# Antibody mutations at the surface of Selenoprotein W-related protein

Target, Selenoprotein W-related protein: MHVDIEYCVPCGLRDHAIDLQTALLDEYGRDLDGVRLTPDHGGVFRVAADGETVWDKDEEGSIDVDAIVSRIGE

Starting antibody Fv: VH: QVQLVQSGAEVKKPGSSVKVSCKASGGTVNNALVSWVRQAPGQGLEYLGYIFQDDDYINYNEKFKGRVTITADKSTSTAYMELSSLRSEDTAVYYCARGGDDGGSYHIPMGVWGQGTMVTVSS VL: DVVMTQSPLSLPVTLGQPASISCRSSQSVQDSKGNNFLNWFQQRPGQSPRRLIYKASNRDSGVPDRFSGSGSGTDFTLKISRVEAEDVGVYYCMQYLHLPFTFGQGTKLEIK

Predicted starting complex, target first:
């Protein structure tokens, strides 16, 4: 499973992206093929697993690391 | 308490390039968003691009069609902006500006400004 | 590009009176959490710009409390409750949610 985390740099979301990357590696480790961080803009915080969006801040209204980690394991 | 000190004024001919430096003192540029902005005489402010060095992430205003190159040197706490293929309409004061010196605001643009560098392009 | 439109462009004010500057964006500069990615700057004659307000309503350190920012989405206001002689200059709004970052045209504040 490849996880992609796209985050808004000027929004200050880098720390959230790194926290999520760390939490994913801690929970799933060897079951992950990688966790990519992609800098972007426009308020984005979007998490995809194998190209399928599992979390989008614009739809969810928030960033919940524990909820995102749980959703990826489903 | 962060200060940004820019390189001195330059007079350039059309078709040449200019490289402006921006040195941080009392802090660093590598953990802050550093933007470049210009102001033509009697005109408003125009965004050129930014660098966030911790991510090696750079954005350029596409209006400049790849004429702008923004870099940074961690070892000297210095950011650079190079503008190539200069035209007379590039005559302006060029500013660097970085995120504020407050803990939670370092990513918010343009909290601290350099003194500006006048670049005059004349034939 | 997101167009930032300021009004008025010229603002003559009597010392001690309030001043108000409007900034409107062609697109929302608010994210889904309600953060407004709008800063206000002051440029005094012959000086570099200075940030006054970040995220629409937060004063920077050392900015007098007579300056306040408000608004959300596409409509923003900078207010000076009581204009002083040192407030002469040009005021700019800037959005930074969308790339490129874009400034308003500026509002020139003068003492009449």
């Amino acid at each position: 499973m490849h996880v992609d985390i796209e985050y808004c740099v000027p929004c200050g979301l880098r720390d959230h992206a790194i926290d999520l990357q760390t939490a994913l590696l801690d929970e799933y480790g060897r079951d992950l093929d990688g966790v990519r961080l992609t800098p972007d803009h426009g308020g984005v915080f979007r998490v995809a697993a194998d190209g399928e969006t599992v979390w989008d801040k614009d739809e969810e209204g928030s960033i919940d690391v524990d909820a995102i980690v749980s959703r990826i394991g489903e | 308490q962060v200060q940004l000190v820019q390189s001195g004024a330059e007079v350039k001919k059309p078709g040449s390039s200019v490289k402006v430096s921006c040195k941080a003192s009392g802090g660093t540029v590598n953990n802050a968003l550093v933007s470049w902005v210009r102001q033509a005489p009697g005109q408003g402010l125009e965004y050129l691009g930014y660098i966030f060095q911790d991510d090696d992430y750079i954005n350029y205003n596409e209006k400049f069609k790849g004429r702008v190159t923004i870099t940074a040197d961690k070892s000297t706490s210095t950011a650079y902006m190079e503008l190539s293929s200069l035209r007379s309409e590039d005559t302006a004061v060029y500013y660097c500006a970085r995120g504020g010196d407050d803990g939670g605001s370092y990513h918010i643009p343009m909290g601290v400004w350099g003194q500006g560098t006048m670049v005059t392009v004349s034939s | 590009d997101v167009v930032m439109t300021q009004s008025p462009l010229s603002l003559p004010v009597t010392l001690g009176q309030p001043a108000s500057i409007s900034c409107r964006s062609s697109q929302s500069v608010q994210d889904s959490k309600g953060n407004n990615f709008l800063n206000w700057f002051q440029q005094r004659p012959g000086q570099s710009p200075r940030r006054l307000i970040y995220k629409a309503s937060n004063r920077d350190s050392g900015v007098p409390d007579r300056f306040s920012g408000s608004g959300s989405g596409t409509d923003f206001t900078l207010k000076i409750s009581r204009v002083e002689a040192e407030d002469v200059g040009v005021y700019y709004c800037m959005q930074y949610l969308h790339l490129p970052f874009t400034f308003g045209q500026g509002t020139k504040l003068e003492i009449k």

The site includes the target's V9–G12 loop, flanked by Y7 and R14, the P39–G43 stretch, and the region from K57 to I63. Numbering is sequential along each chain, and antibody residues are marked VH or VL. All structures and effects are computed, not measured, with each outcome resting on how a structure prediction model scores the interface.

## Candidate 1

Problem: How does VL D31Q + L99H compare with the start?

Solution: It is expected to reduce affinity. In the start, VL D31 forms a salt bridge with target K57, and VL L99 rests against target H41. Losing the charge may matter, but the candidate cannot be placed reliably, so its contacts are unknown.

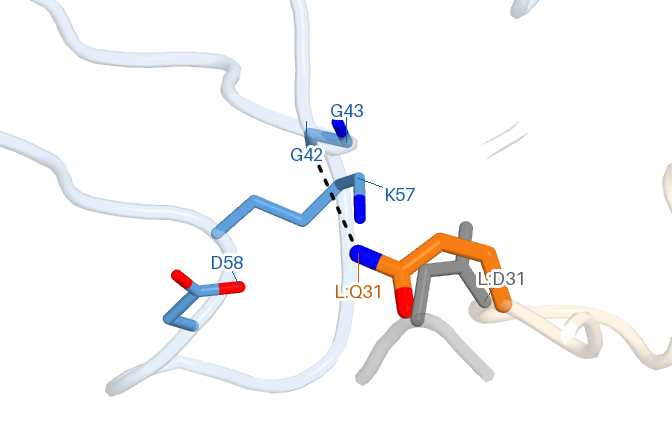
VL D31Q near target K57 and D58, with the old side chain gray, the new one orange and target residues blue. Dashes in these pictures mark polar contacts in a single prediction; the text goes by what most predictions agree on, which may be fewer bonds.

## Candidate 2

Problem: What does VH Y57L + H107V do to the start?

Solution: It is expected to hurt badly. VH Y57 covers target V9, P39 and D40, while VH H107 meets target C11 and G12. Both rings give way to smaller aliphatic groups, and no dependable pose shows which change matters.

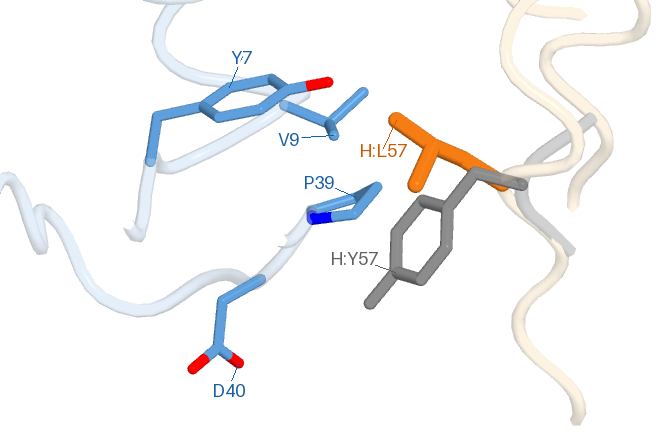
VH Y57L, overlaid on the starting pose, near target V9, P39 and D40.

## Candidate 3

Problem: How does VH Y57V + VL L99Y fare?

Solution: It is far inferior by the score. The side chain over target V9 and P39 shrinks, and the one against target H41 grows. Lost packing or crowding could be responsible, but the new geometry is uncertain.

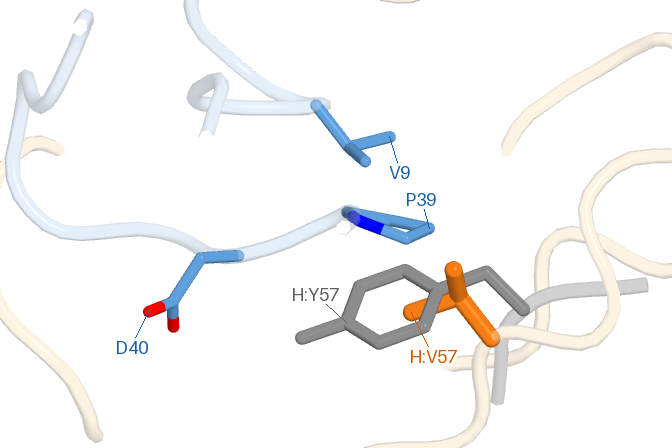
VH Y57V beside target V9, P39 and D40.

## Candidate 4

Problem: What follows from VH F52Y + D54Y + Y57W?

Solution: Affinity is expected to fall sharply. VH F52 lies against target V9 and R14, VH D54 grazes that arginine, and VH Y57 also meets the valine. Enlarging all three may overfill this CDR-H2 surface, though no reliable complex confirms it.

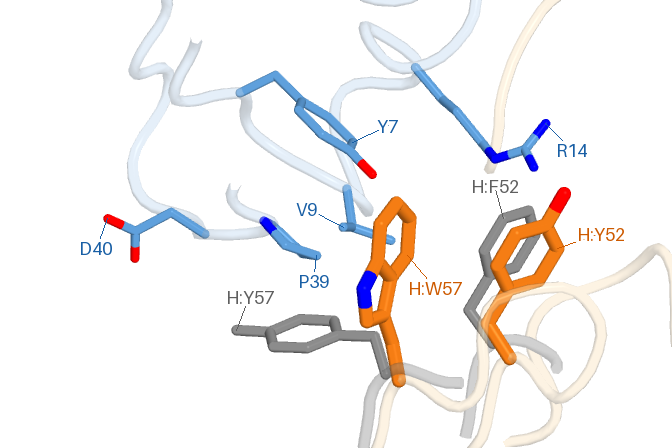
VH F52Y + Y57W, overlaid on the starting pose, near target V9, R14 and P39.

## Candidate 5

Problem: Does VH D55E + VL L97F help or hurt?

Solution: It is expected to hurt greatly, so the start remains the running best. VH D55 hydrogen-bonds to target Y7 and pairs with target R14, while VL L97 bonds backbone to backbone with target G42. Glutamate's extra length may misplace the charge, but the new contacts are unresolved.

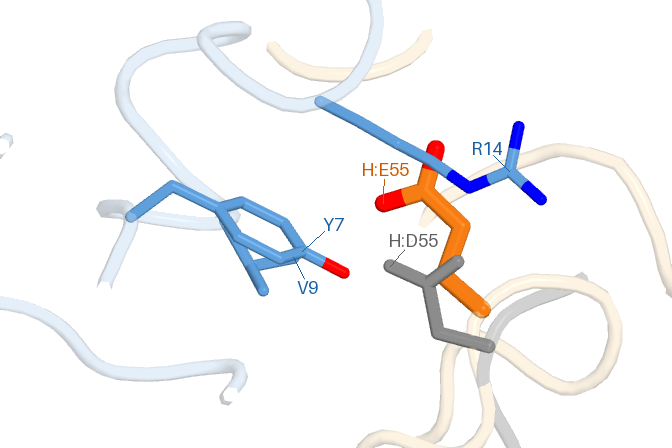
VH D55E, overlaid on the starting pose, near target Y7 and R14.

## Candidate 6

Problem: What is the effect of VL K33L + L99V?

Solution: The pair is expected to enhance affinity greatly and becomes the running best. VL L33 keeps the contact with target K57 and adds target S62, plausibly removing repulsion between two lysines while preserving nonpolar packing. The smaller VL V99 still touches target H41. Elsewhere, VH Y50 gains target P10 and VH Y106 gains target R14. Neither mutation can be credited alone.

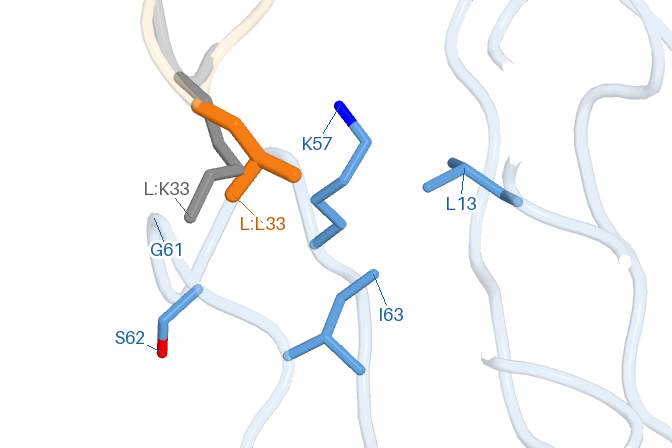
VL K33L beside target K57 and S62.

## Candidate 7

Problem: How does adding VH N31D + VH Y57F + VL L97F turn out?

Solution: It is superior by the score, and all three carry forward. Without the hydroxyl, VH F57 trades target D40 for H41, a histidine that also gains packing from VH N59 and a hydrogen bond from VH Y50. VL F97 keeps the backbone bond and extends to target G43. These gains may outweigh some lost packing on target V9 and P10. VH position 31 makes no lasting contact before or after.

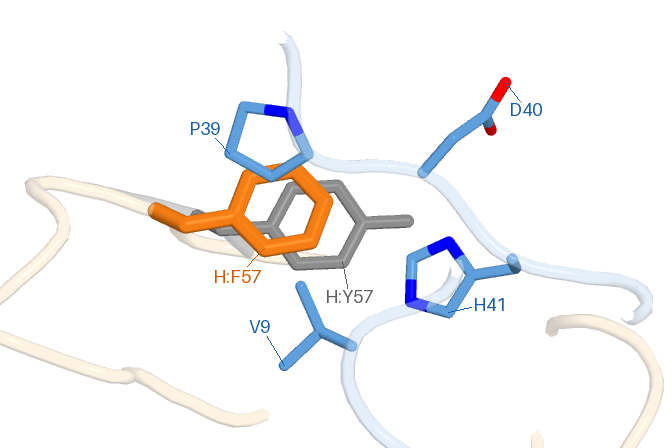
VH Y57F beside target V9, P39, D40 and H41.

## Candidate 8

Problem: What happens with VL L33F + F97M + F101D?

Solution: A large loss of affinity is expected. VL F33 reaches target S62 and I63, but the pose shifts, VL M97 lacks the backbone bond to target G42, and VL D101 loses the packing on target P10. A carboxylate is probably a poor partner for that nonpolar proline ring.

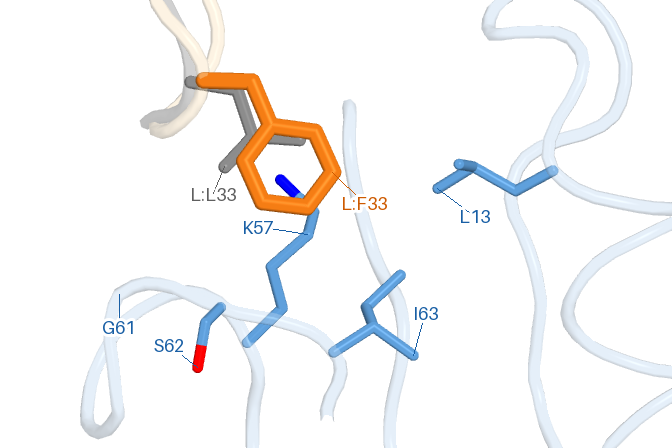
VL L33F beside target K57, S62 and I63.

## Candidate 9

Problem: Where does VL S32K + L33E + V99H rank?

Solution: It is far inferior to the running best by the score. VL S32 hydrogen-bonds to target K57 and D58, while VL L33 and V99 touch target K57 and H41, respectively. Lysine may be too long to replace serine's bonds, but the model offers no trustworthy arrangement to check.

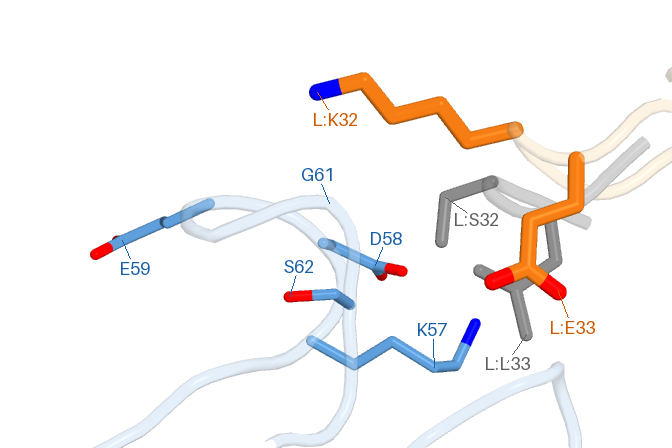
VL S32K + L33E, overlaid on the earlier pose, near target K57 and D58.

## Candidate 10

Problem: What does VH F57Y + VL F37S + VL V99A do?

Solution: It is expected to reduce affinity steeply. Besides restoring the VH hydroxyl, it trims the VL side chains that meet target C11 and H41. Lost nonpolar surface is a plausible cause, although the placement is unsettled.

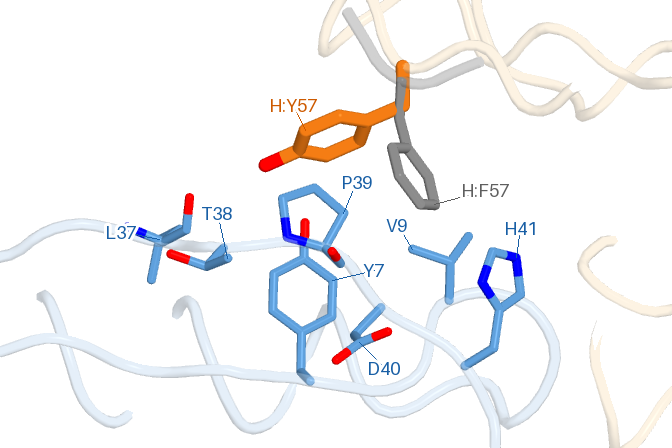
VH F57Y, overlaid on the earlier pose, near target V9, P39 and H41.

## Candidate 11

Problem: How does VH Y50L + N59L compare?

Solution: It is about level by the score and is not kept. VH L50 gives up the hydrogen bond to target H41, which VH L59 still touches. The backbone bond to target G42 also goes, while packing grows on target V9, P10 and P39. Neither bond seems indispensable here.

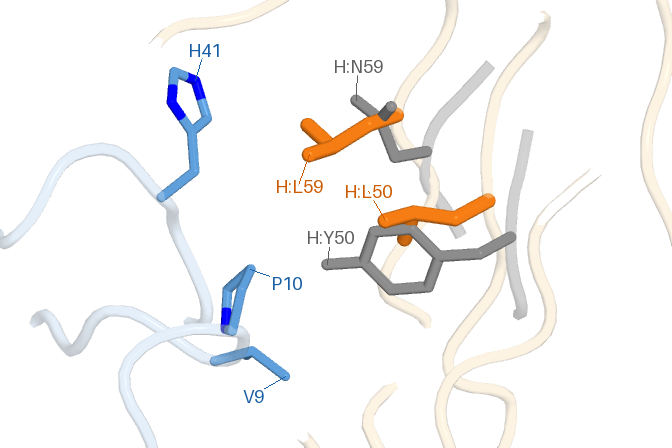
VH Y50L + N59L near target V9, P10 and H41.

## Candidate 12

Problem: What comes of VH L33F + VL S32R?

Solution: It is expected to hurt severely. VH L33 only brushes target V9 and P10, whereas VL S32 bonds to target K57 and D58. Both replacements are bulkier, and arginine may repel the target lysine, but their contacts cannot be assigned.

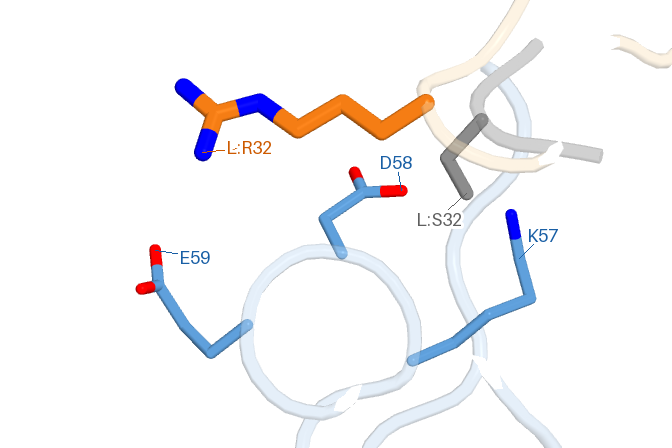
VL S32R beside target K57, D58 and E59.

## Candidate 13

Problem: How does VH F57Y + VH H107Y + VL F97M perform?

Solution: By the score, it is much inferior. VH H107 hydrogen-bonds to the backbone of target P10 and G12; tyrosine lies against that loop without those bonds. VH Y57 moves from target H41 to D40, and VH Y50 and N59 also release target H41. VL M97 preserves the earlier contacts, so the VH changes seem the likelier cause.

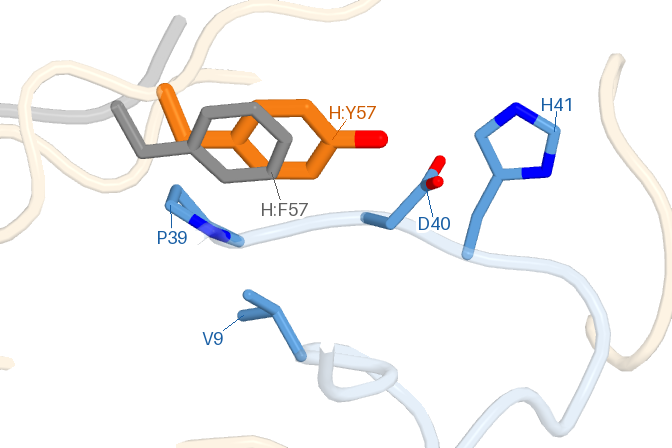
VH F57Y beside target P39, D40 and H41.

## Candidate 14

Problem: What results from VH D55W + VH F57L + VL S32Y?

Solution: Predicted affinity drops heavily. Large aromatics replace the small polar partners of target Y7, R14, K57 and D58, which may break their bonds. With no credible pose, the role of leucine near target P39 stays open.

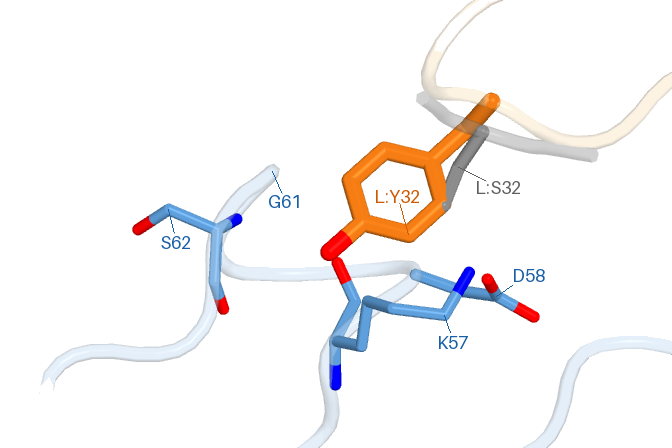
VL S32Y, overlaid on the earlier pose, near target K57 and D58.

## Candidate 15

Problem: Does VL S32N + Y96F + V99L help or hurt?

Solution: It is expected to hurt greatly. VL N32 bonds to target K57 but loses target D58. VL F96 and L99 retain target P10 and H41, respectively, yet VH Y50 and F57 let go of that histidine. Either loss could contribute.

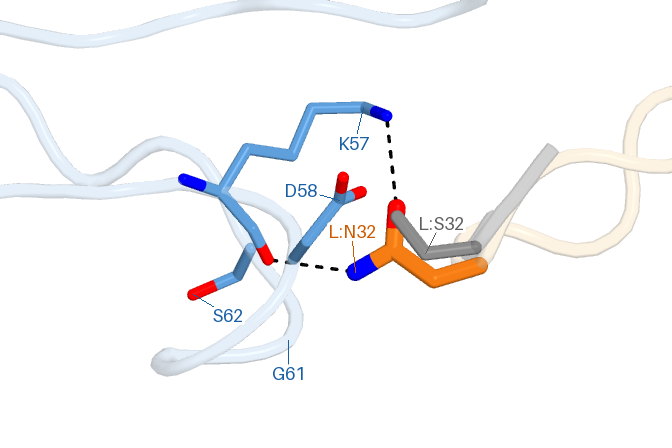
VL S32N beside target K57 and D58.

## Candidate 16

Problem: What is the effect of VH F57L + VL F97L?

Solution: It is expected to enhance affinity and becomes the running best. VH L57 covers target V9, P39 and D40, and VL L97 keeps the backbone bond while shedding its packing. VH contacts move away from target H41 toward V9, P10 and P39. VH L57 also appears in inferior candidates 2 and 14, so the accompanying residues probably matter.

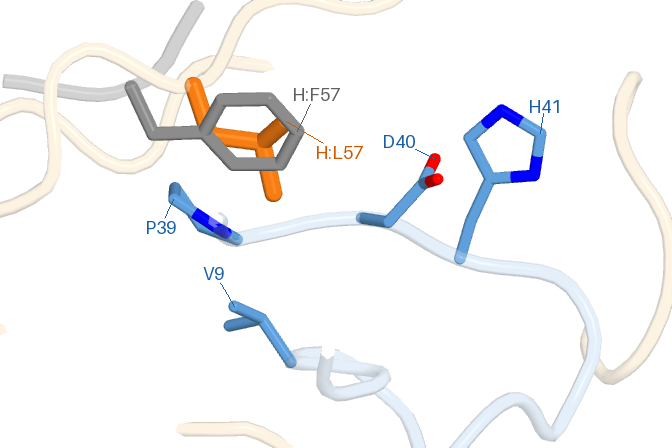
VH F57L beside target V9, P39, D40 and H41.

## What the predictions favor

Candidate 16 is the best overall and is far superior to the start by the score. It carries VH N31D + VH Y57L + VL K33L + VL L99V.

Final sequence: VH: QVQLVQSGAEVKKPGSSVKVSCKASGGTVNDALVSWVRQAPGQGLEYLGYIFQDDDLINYNEKFKGRVTITADKSTSTAYMELSSLRSEDTAVYYCARGGDDGGSYHIPMGVWGQGTMVTVSS VL: DVVMTQSPLSLPVTLGQPASISCRSSQSVQDSLGNNFLNWFQQRPGQSPRRLIYKASNRDSGVPDRFSGSGSGTDFTLKISRVEAEDVGVYYCMQYLHVPFTFGQGTKLEIK

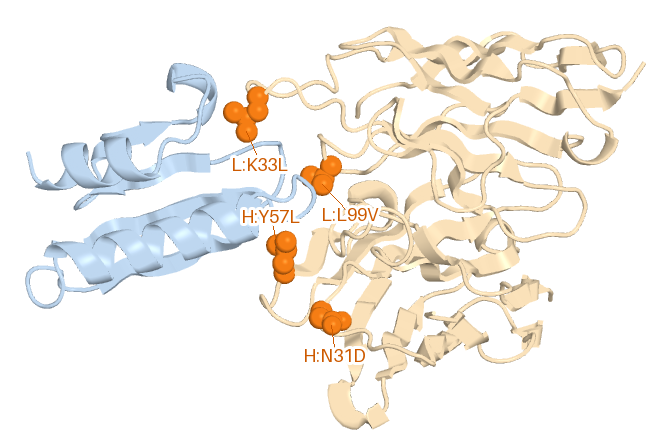
The final complex, with the target pale blue, the antibody pale orange and side chains that differ from the start as orange spheres.

The predictions favor nonpolar and aromatic cover for target V9, P10, C11 and P39, supplied by VH L33, Y50, F52 and L57 and by VL F37, Y96 and F101. They also favor VL L33 beside target K57 together with compact VL V99 against target H41. VL position 97 can bond to target G42 through its backbone with either leucine or phenylalanine.

The favored polar partners are VH D55 for target Y7 and R14, VH H107 for the backbone of target P10 and G12, VL D31 for target K57, and small VL S32 for target K57 and D58.

The predictions disfavor candidates that enlarge VL S32 or VH D55, replace VH H107 or VL D31, or put small polar residues at VL F37 or F101. Each of these mutations is tested alongside others, so the individual preferences remain inferences.